The nanobody covered a mostly helical surface of a type II toxin-antitoxin system RelE/ParE family toxin from Roseateles, where aromatic and aliphatic side chains lay between charged ones. All structures and effects described here were computed, and each outcome came from a prediction, not an assay.

Target sequence (possibly one domain of the protein): MAAPVYVVEGFRRWMRKQPLRELDLCRAVAEMTRGLVDADLGSGLVKKRIGRSGAGKRSGYRVLVARRNEGPWFFVEGYAKNQQGNVEGAELRAFQRYGLALMTMSSPELLAAVGQGKLKEVNCDEETEVSAGQANPARGAAVA

Starting nanobody: EVQLVESGGGLVQAGGSLRLSCVASGIDIRFNDLAWYRQPPGNERDWVATITPVLDTYADSVKGRFTVSRDNAKNTLYLQMNSLEPEDTATYYCWDKRTGIWGQGTLVTVSS

Folding the sequences together gives this model.
Amino acid sequence: MAAPVYVVEGFRRWMRKQPLRELDLCRAVAEMTRGLVDADLGSGLVKKRIGRSGAGKRSGYRVLVARRNEGPWFFVEGYAKNQQGNVEGAELRAFQRYGLALMTMSSPELLAAVGQGKLKEVNCDEETEVSAGQANPARGAAVA
Amino acid sequence: EVQLVESGGGLVQAGGSLRLSCVASGIDIRFNDLAWYRQPPGNERDWVATITPVLDTYADSVKGRFTVSRDNAKNTLYLQMNSLEPEDTATYYCWDKRTGIWGQGTLVTVSS
């Protein structure tokens, strides 16, 4: 079973203002599972560049993602192109602590956090109807 | 200087509701673990609820009746208290785990 993928409340709010979709997060998870990250920030926190899939365009969106071992993926912060340079100093330590708190949650705590709106699960493994005009039998394709 | 200031206490009838506020200065509450405690007359300070960046937790005696929340723009922690009982009578304190700083407290009295 693939590891669950979560977005935190702040990331979710940021994402709604961008042309990003949950499918773009699922693609990033697949890439990171293969070791493709843009920077390792320590303590399970990584920086990953993402963009809208299938459009042929590149975007400069960067996200902070927390994961430890084979545990769930947590998207904790997002930056549009030219919004943020580097995360360093006290801010980096705050995100590392936040990521650690997320990564050490038990299954009941994760369920509670979802019920409280602090987390939302992204369904990367759901089988869905194929979007009109496209069929993709490859694994990992999500369609509405 | 870190400072926590509680307000919103008062006298309320059993079954009623009250909302406490804790205004923080000198810290950014977005990433802090903050808690409400209460001290009933003649008793020790008891834990009530904790709000963290990842989860809210509650003492069994207040689950379903009390709700913690925060407003990051106002740097303020709230405790919404519903279905109040005389046993909820206490001085309520907010506390910041990182700094160990307590507020000065706000008195809640619940009458029969």

Numbering is sequential along each chain and follows no antibody scheme. In the starting model, binder F31 in CDR1 rested against target A94, F95 and Y98. CDR2 supplied nonpolar contacts through P53, V54 and L55, and polar ones through T52 and D56. Two binder arginines sat near like charges: framework R70 by target K118, and CDR3 R98 by target R97. Each mutant made one substitution in the binder and was compared with the incumbent, the best design up to that point.

Under D56H, interaction with the target was predicted to be disfavoured. The CDR2 aspartate had formed a salt bridge with target K118 and a backbone hydrogen bond to target Q116. The mutant could not be placed with confidence, but a largely neutral histidine would presumably be a poor partner for the lysine.

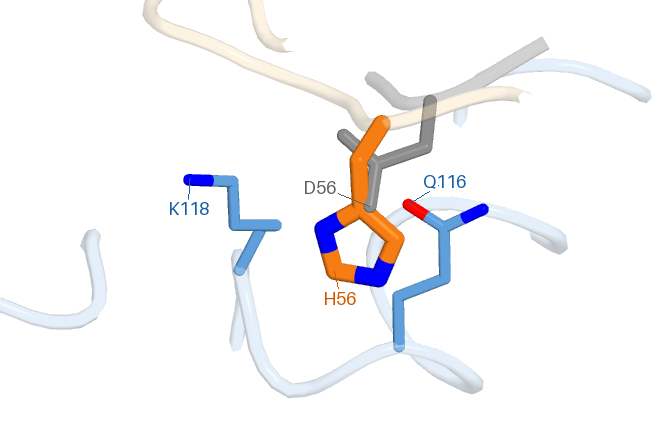
D56H beside target Q116 and K118, with the old side chain in gray, the new one in orange and target residues in blue. Here and below, any dashes link polar atoms that lie close in one sampled model; the text follows the consensus of the predictions, so the two can differ.

The predicted affinity conferred by L55E trailed that of the incumbent. This CDR2 leucine had lain against target E109, A112 and A113, and no reliable pose emerged without it. Glutamate probably suited the spot badly, since the alanines offer a charge no partner and E109 would repel it.

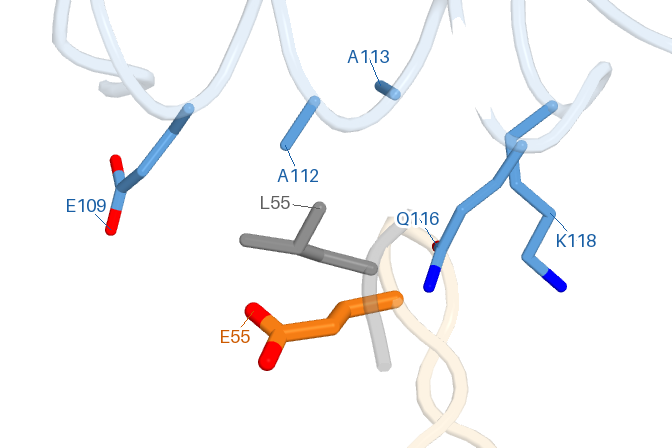
L55E with target E109, A112, A113, Q116 and K118.

Carrying V54Y, the binder was impaired in modelled binding. The valine, also in CDR2, had nestled among target Y98, A101, L102 and M105. The mutant's placement was uncertain, and a likely reason is that a tyrosine ring was too large for this hydrophobic niche.

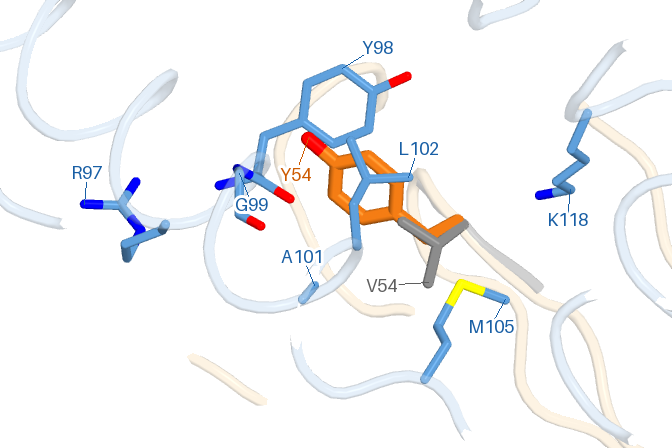
V54Y laid onto the earlier design's pose, with target residues including Y98, A101, L102 and M105.

With F31L, the complex seemed more tightly bound in the prediction, and this mutant became the incumbent. Leucine touched the same target residues as phenylalanine: A94, F95 and Y98. The patch thus appeared to accept an aliphatic side chain as well as an aromatic one, though the contacts did not explain the gain.

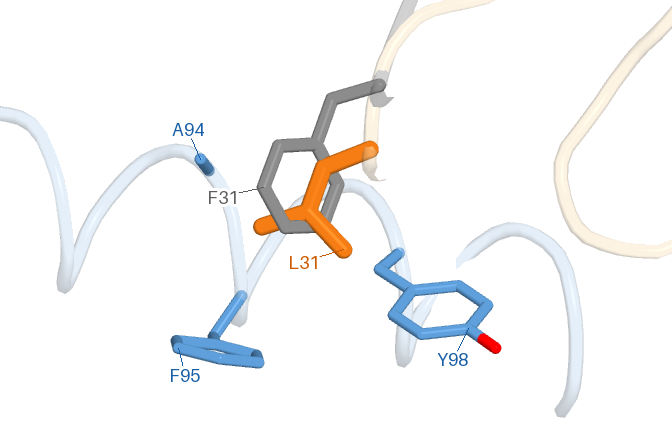
F31L with target A94, F95 and Y98.

Under P53I, binding was expected to be less favourable than for the F31L incumbent. Proline and isoleucine both leaned on target Y98, so no lost contact accounted for the drop. Proline restricts the backbone and may have helped hold CDR2 in shape.

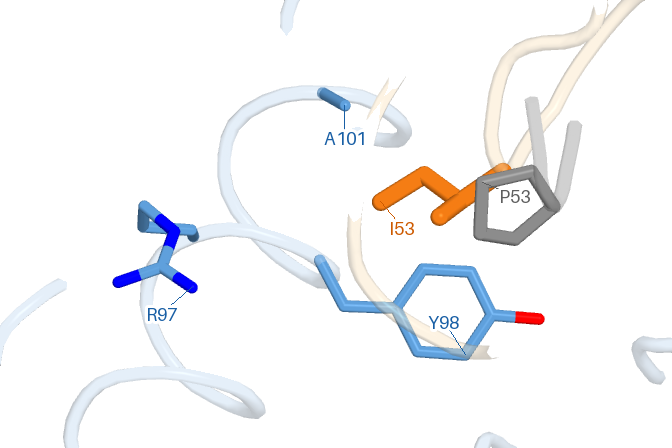
P53I with target R97, Y98 and A101.

The computed affinity of D56Y fell far short of the incumbent's. The aspartate's links to target Q116 and K118 gave way to a complex with no dependable arrangement. Like histidine, tyrosine put an uncharged ring where a small anion had been, and both bulk and lost charge may have mattered.

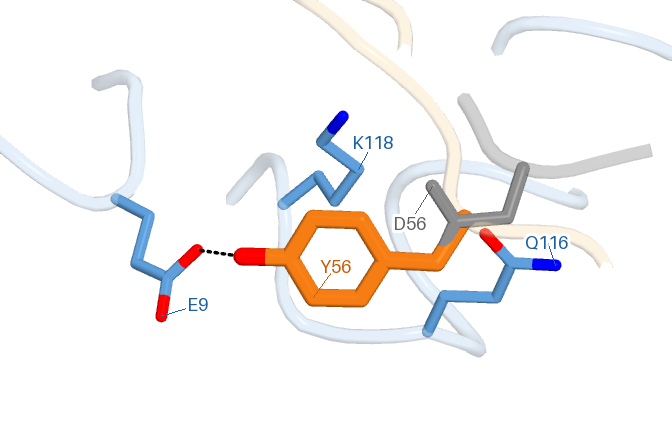
D56Y with target E9, Q116 and K118.

Carrying D28N, the binder improved in predicted binding, making F31L/D28N the incumbent. Neither residue at this CDR1 position kept a steady contact with the target. Removing the negative charge may have acted indirectly, through loop shape or overall electrostatics, but the interface showed no cause.

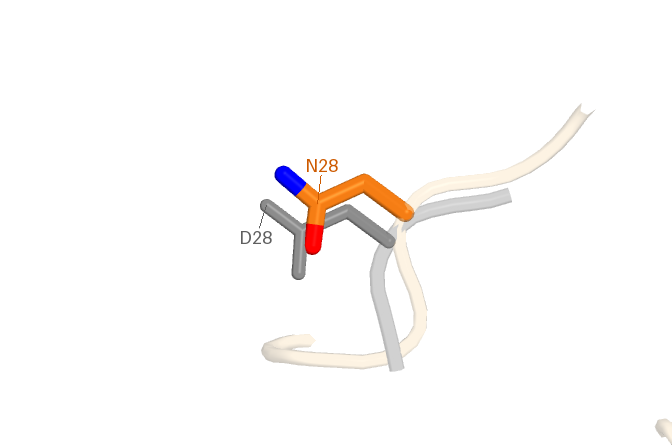
D28N, with no target residue close enough to be drawn.

With P53I, now on the F31L/D28N background, the modelled complex seemed more loosely bound. Contact with target Y98 again survived the exchange. The same result in two backgrounds supported the idea that proline contributed something beyond a nonpolar surface.

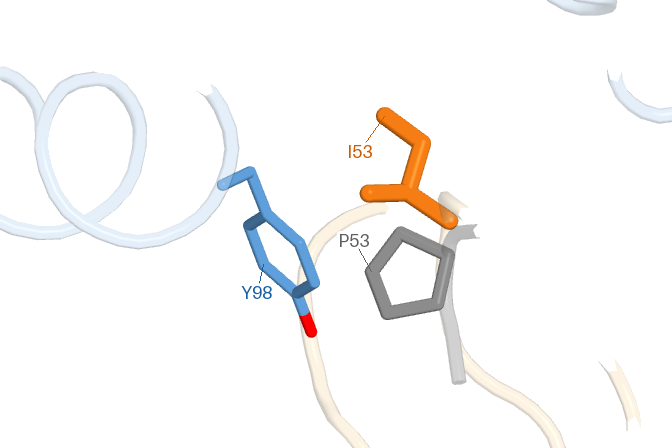
P53I with target Y98.

Under L31S, the interaction was predicted to be strongly disfavoured. Leucine had covered target A94, F95 and Y98, whereas the serine mutant found no convincing pose. A small hydroxyl side chain would leave much of that hydrophobic patch bare.

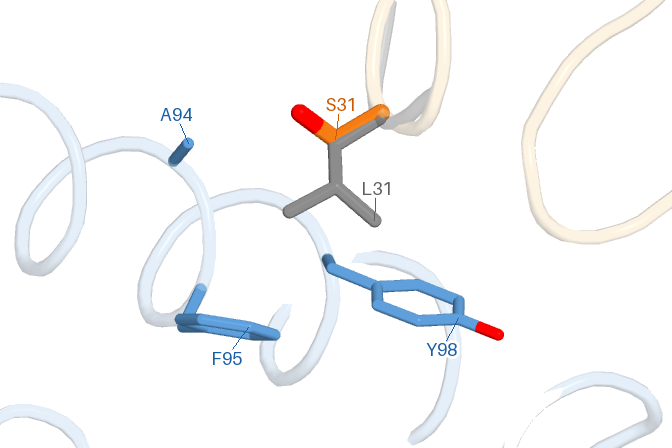
L31S laid onto the earlier design's pose, with target A94, F95 and Y98.

The affinity predicted for D56E lagged far behind that of the incumbent. Glutamate kept the negative charge that had paired with target K118, yet the binder's position became uncertain. Charge alone was evidently not enough, and the extra methylene may have spoiled a geometry that let aspartate engage both K118 and Q116.

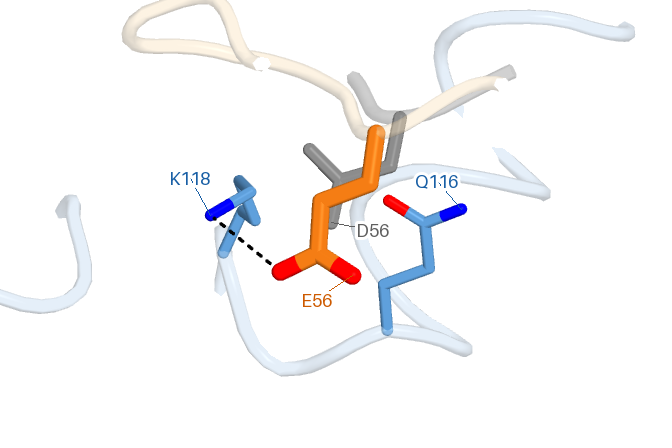
D56E with target Q116 and K118.

Carrying L55N, the binder was severely impaired in computed binding. In the incumbent, the leucine lay on target A112 and A113; with asparagine, no trustworthy pose was obtained. Because a neutral polar residue fared badly as well as a charged one, the loss of hydrophobic packing offered a better shared explanation than repulsion alone.

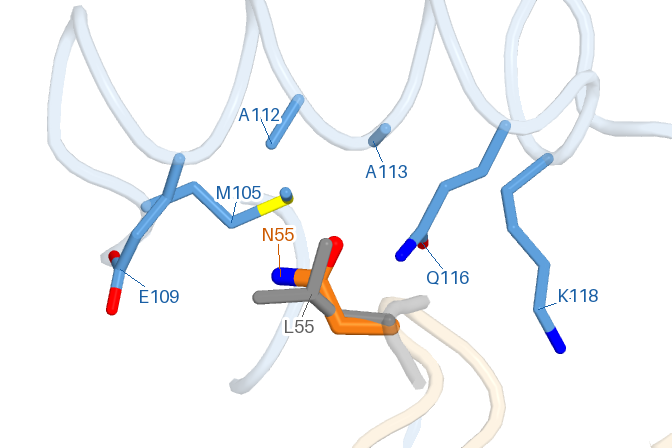
L55N with target residues including E109, A112 and A113.

With D56S, the complex seemed much more loosely bound in the model. Serine retained the backbone hydrogen bond to target Q116 but lost the salt bridge to K118. Together with the histidine, tyrosine and glutamate mutants, this suggested that the position needed both the charge and the short reach of aspartate.

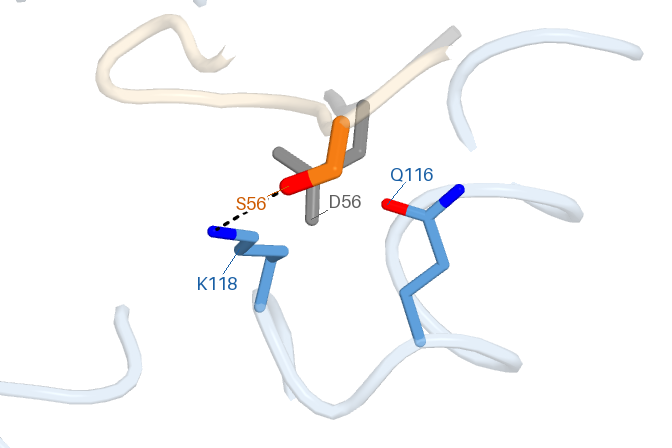
D56S with target Q116 and K118.

Under L31N, predicted binding was far less favourable. Leucine's packing against target A94, F95 and Y98 was replaced by an ill-defined pose. Asparagine is close to leucine in size, so this result and the serine one pointed to polarity as the common problem.

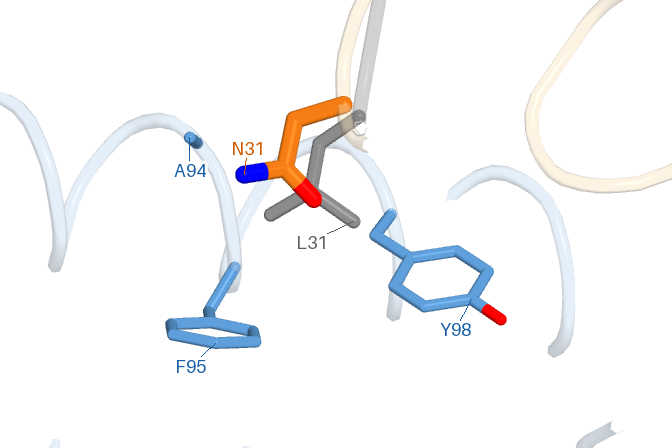
L31N laid onto the earlier design's pose, with target A94, F95 and Y98.

The modelled affinity conferred by I51D exceeded that of the incumbent, and F31L/D28N/I51D took its place. The CDR2 isoleucine had only grazed target K118, while the aspartate formed a salt bridge with it. Binder L55 also regained contact with target E109. A second carboxylate beside the lysine plausibly strengthened this anchor, and may have offset the nearby positive charge of binder R70.

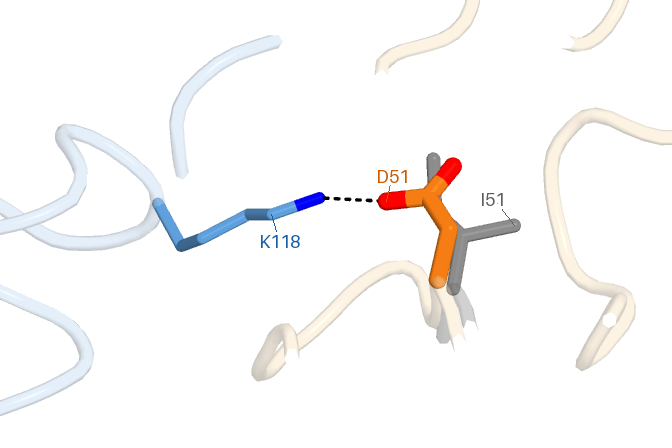
I51D with target K118.

Carrying L31F, which restored the original residue, the binder improved in predicted binding, and D28N/I51D became the incumbent. Phenylalanine met target A94, F95 and Y98 as leucine had, and neighbouring binder R30 gained packing against F95. Leucine had been preferred in the starting background, so the choice between the two apparently depended on the rest of the binder. Whether D28N, I51D or both shifted it was not separated.

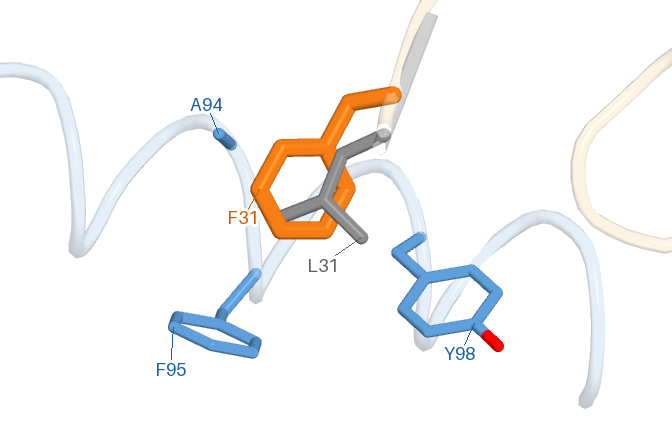
L31F with target A94, F95 and Y98.

With R30S, the predicted complex seemed far more loosely bound, and the incumbent stayed. The CDR1 arginine had by then both a salt bridge to target E77, on a strand, and contact with target F95. Serine held no lasting contact with the target, presumably because it lacked both the charge and the length.

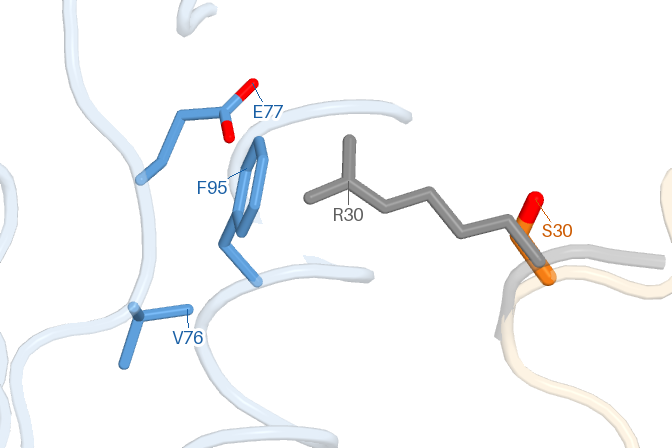
R30S with target V76, E77 and F95.

The best design overall was D28N/I51D. Its interface was confidently modelled, and its predicted binding was far better than that of the starting nanobody.

Final sequence: EVQLVESGGGLVQAGGSLRLSCVASGINIRFNDLAWYRQPPGNERDWVATDTPVLDTYADSVKGRFTVSRDNAKNTLYLQMNSLEPEDTATYYCWDKRTGIWGQGTLVTVSS

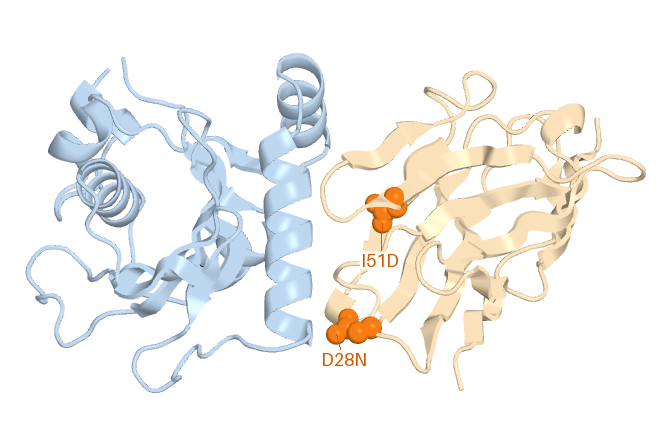
The whole final complex, with the target in pale blue, the binder in pale orange and the side chains that differ from the start as orange spheres.

Against this target, the predictions favoured hydrophobic packing on the helices with a salt-bridge anchor on either side. On the CDR1 side, they called for arginine at binder position 30, reaching target E77 and F95, and a large nonpolar residue at 31 over target A94, F95 and Y98, with phenylalanine preferred in the final background. In CDR2, they favoured proline at 53 against target Y98, a compact valine at 54 among target Y98, A101, L102 and M105, and leucine at 55 over target A112 and A113. Target K118 was best served by aspartates at both 51 and 56, alongside a backbone hydrogen bond from binder T52. Asparagine was preferred to aspartate at 28, for reasons the contacts left open. The changes to avoid, by these predictions, were polar residues at 31 or 55, a bulky ring at 54, isoleucine at 53, loss of the arginine at 30, and every replacement tried for D56, even glutamate.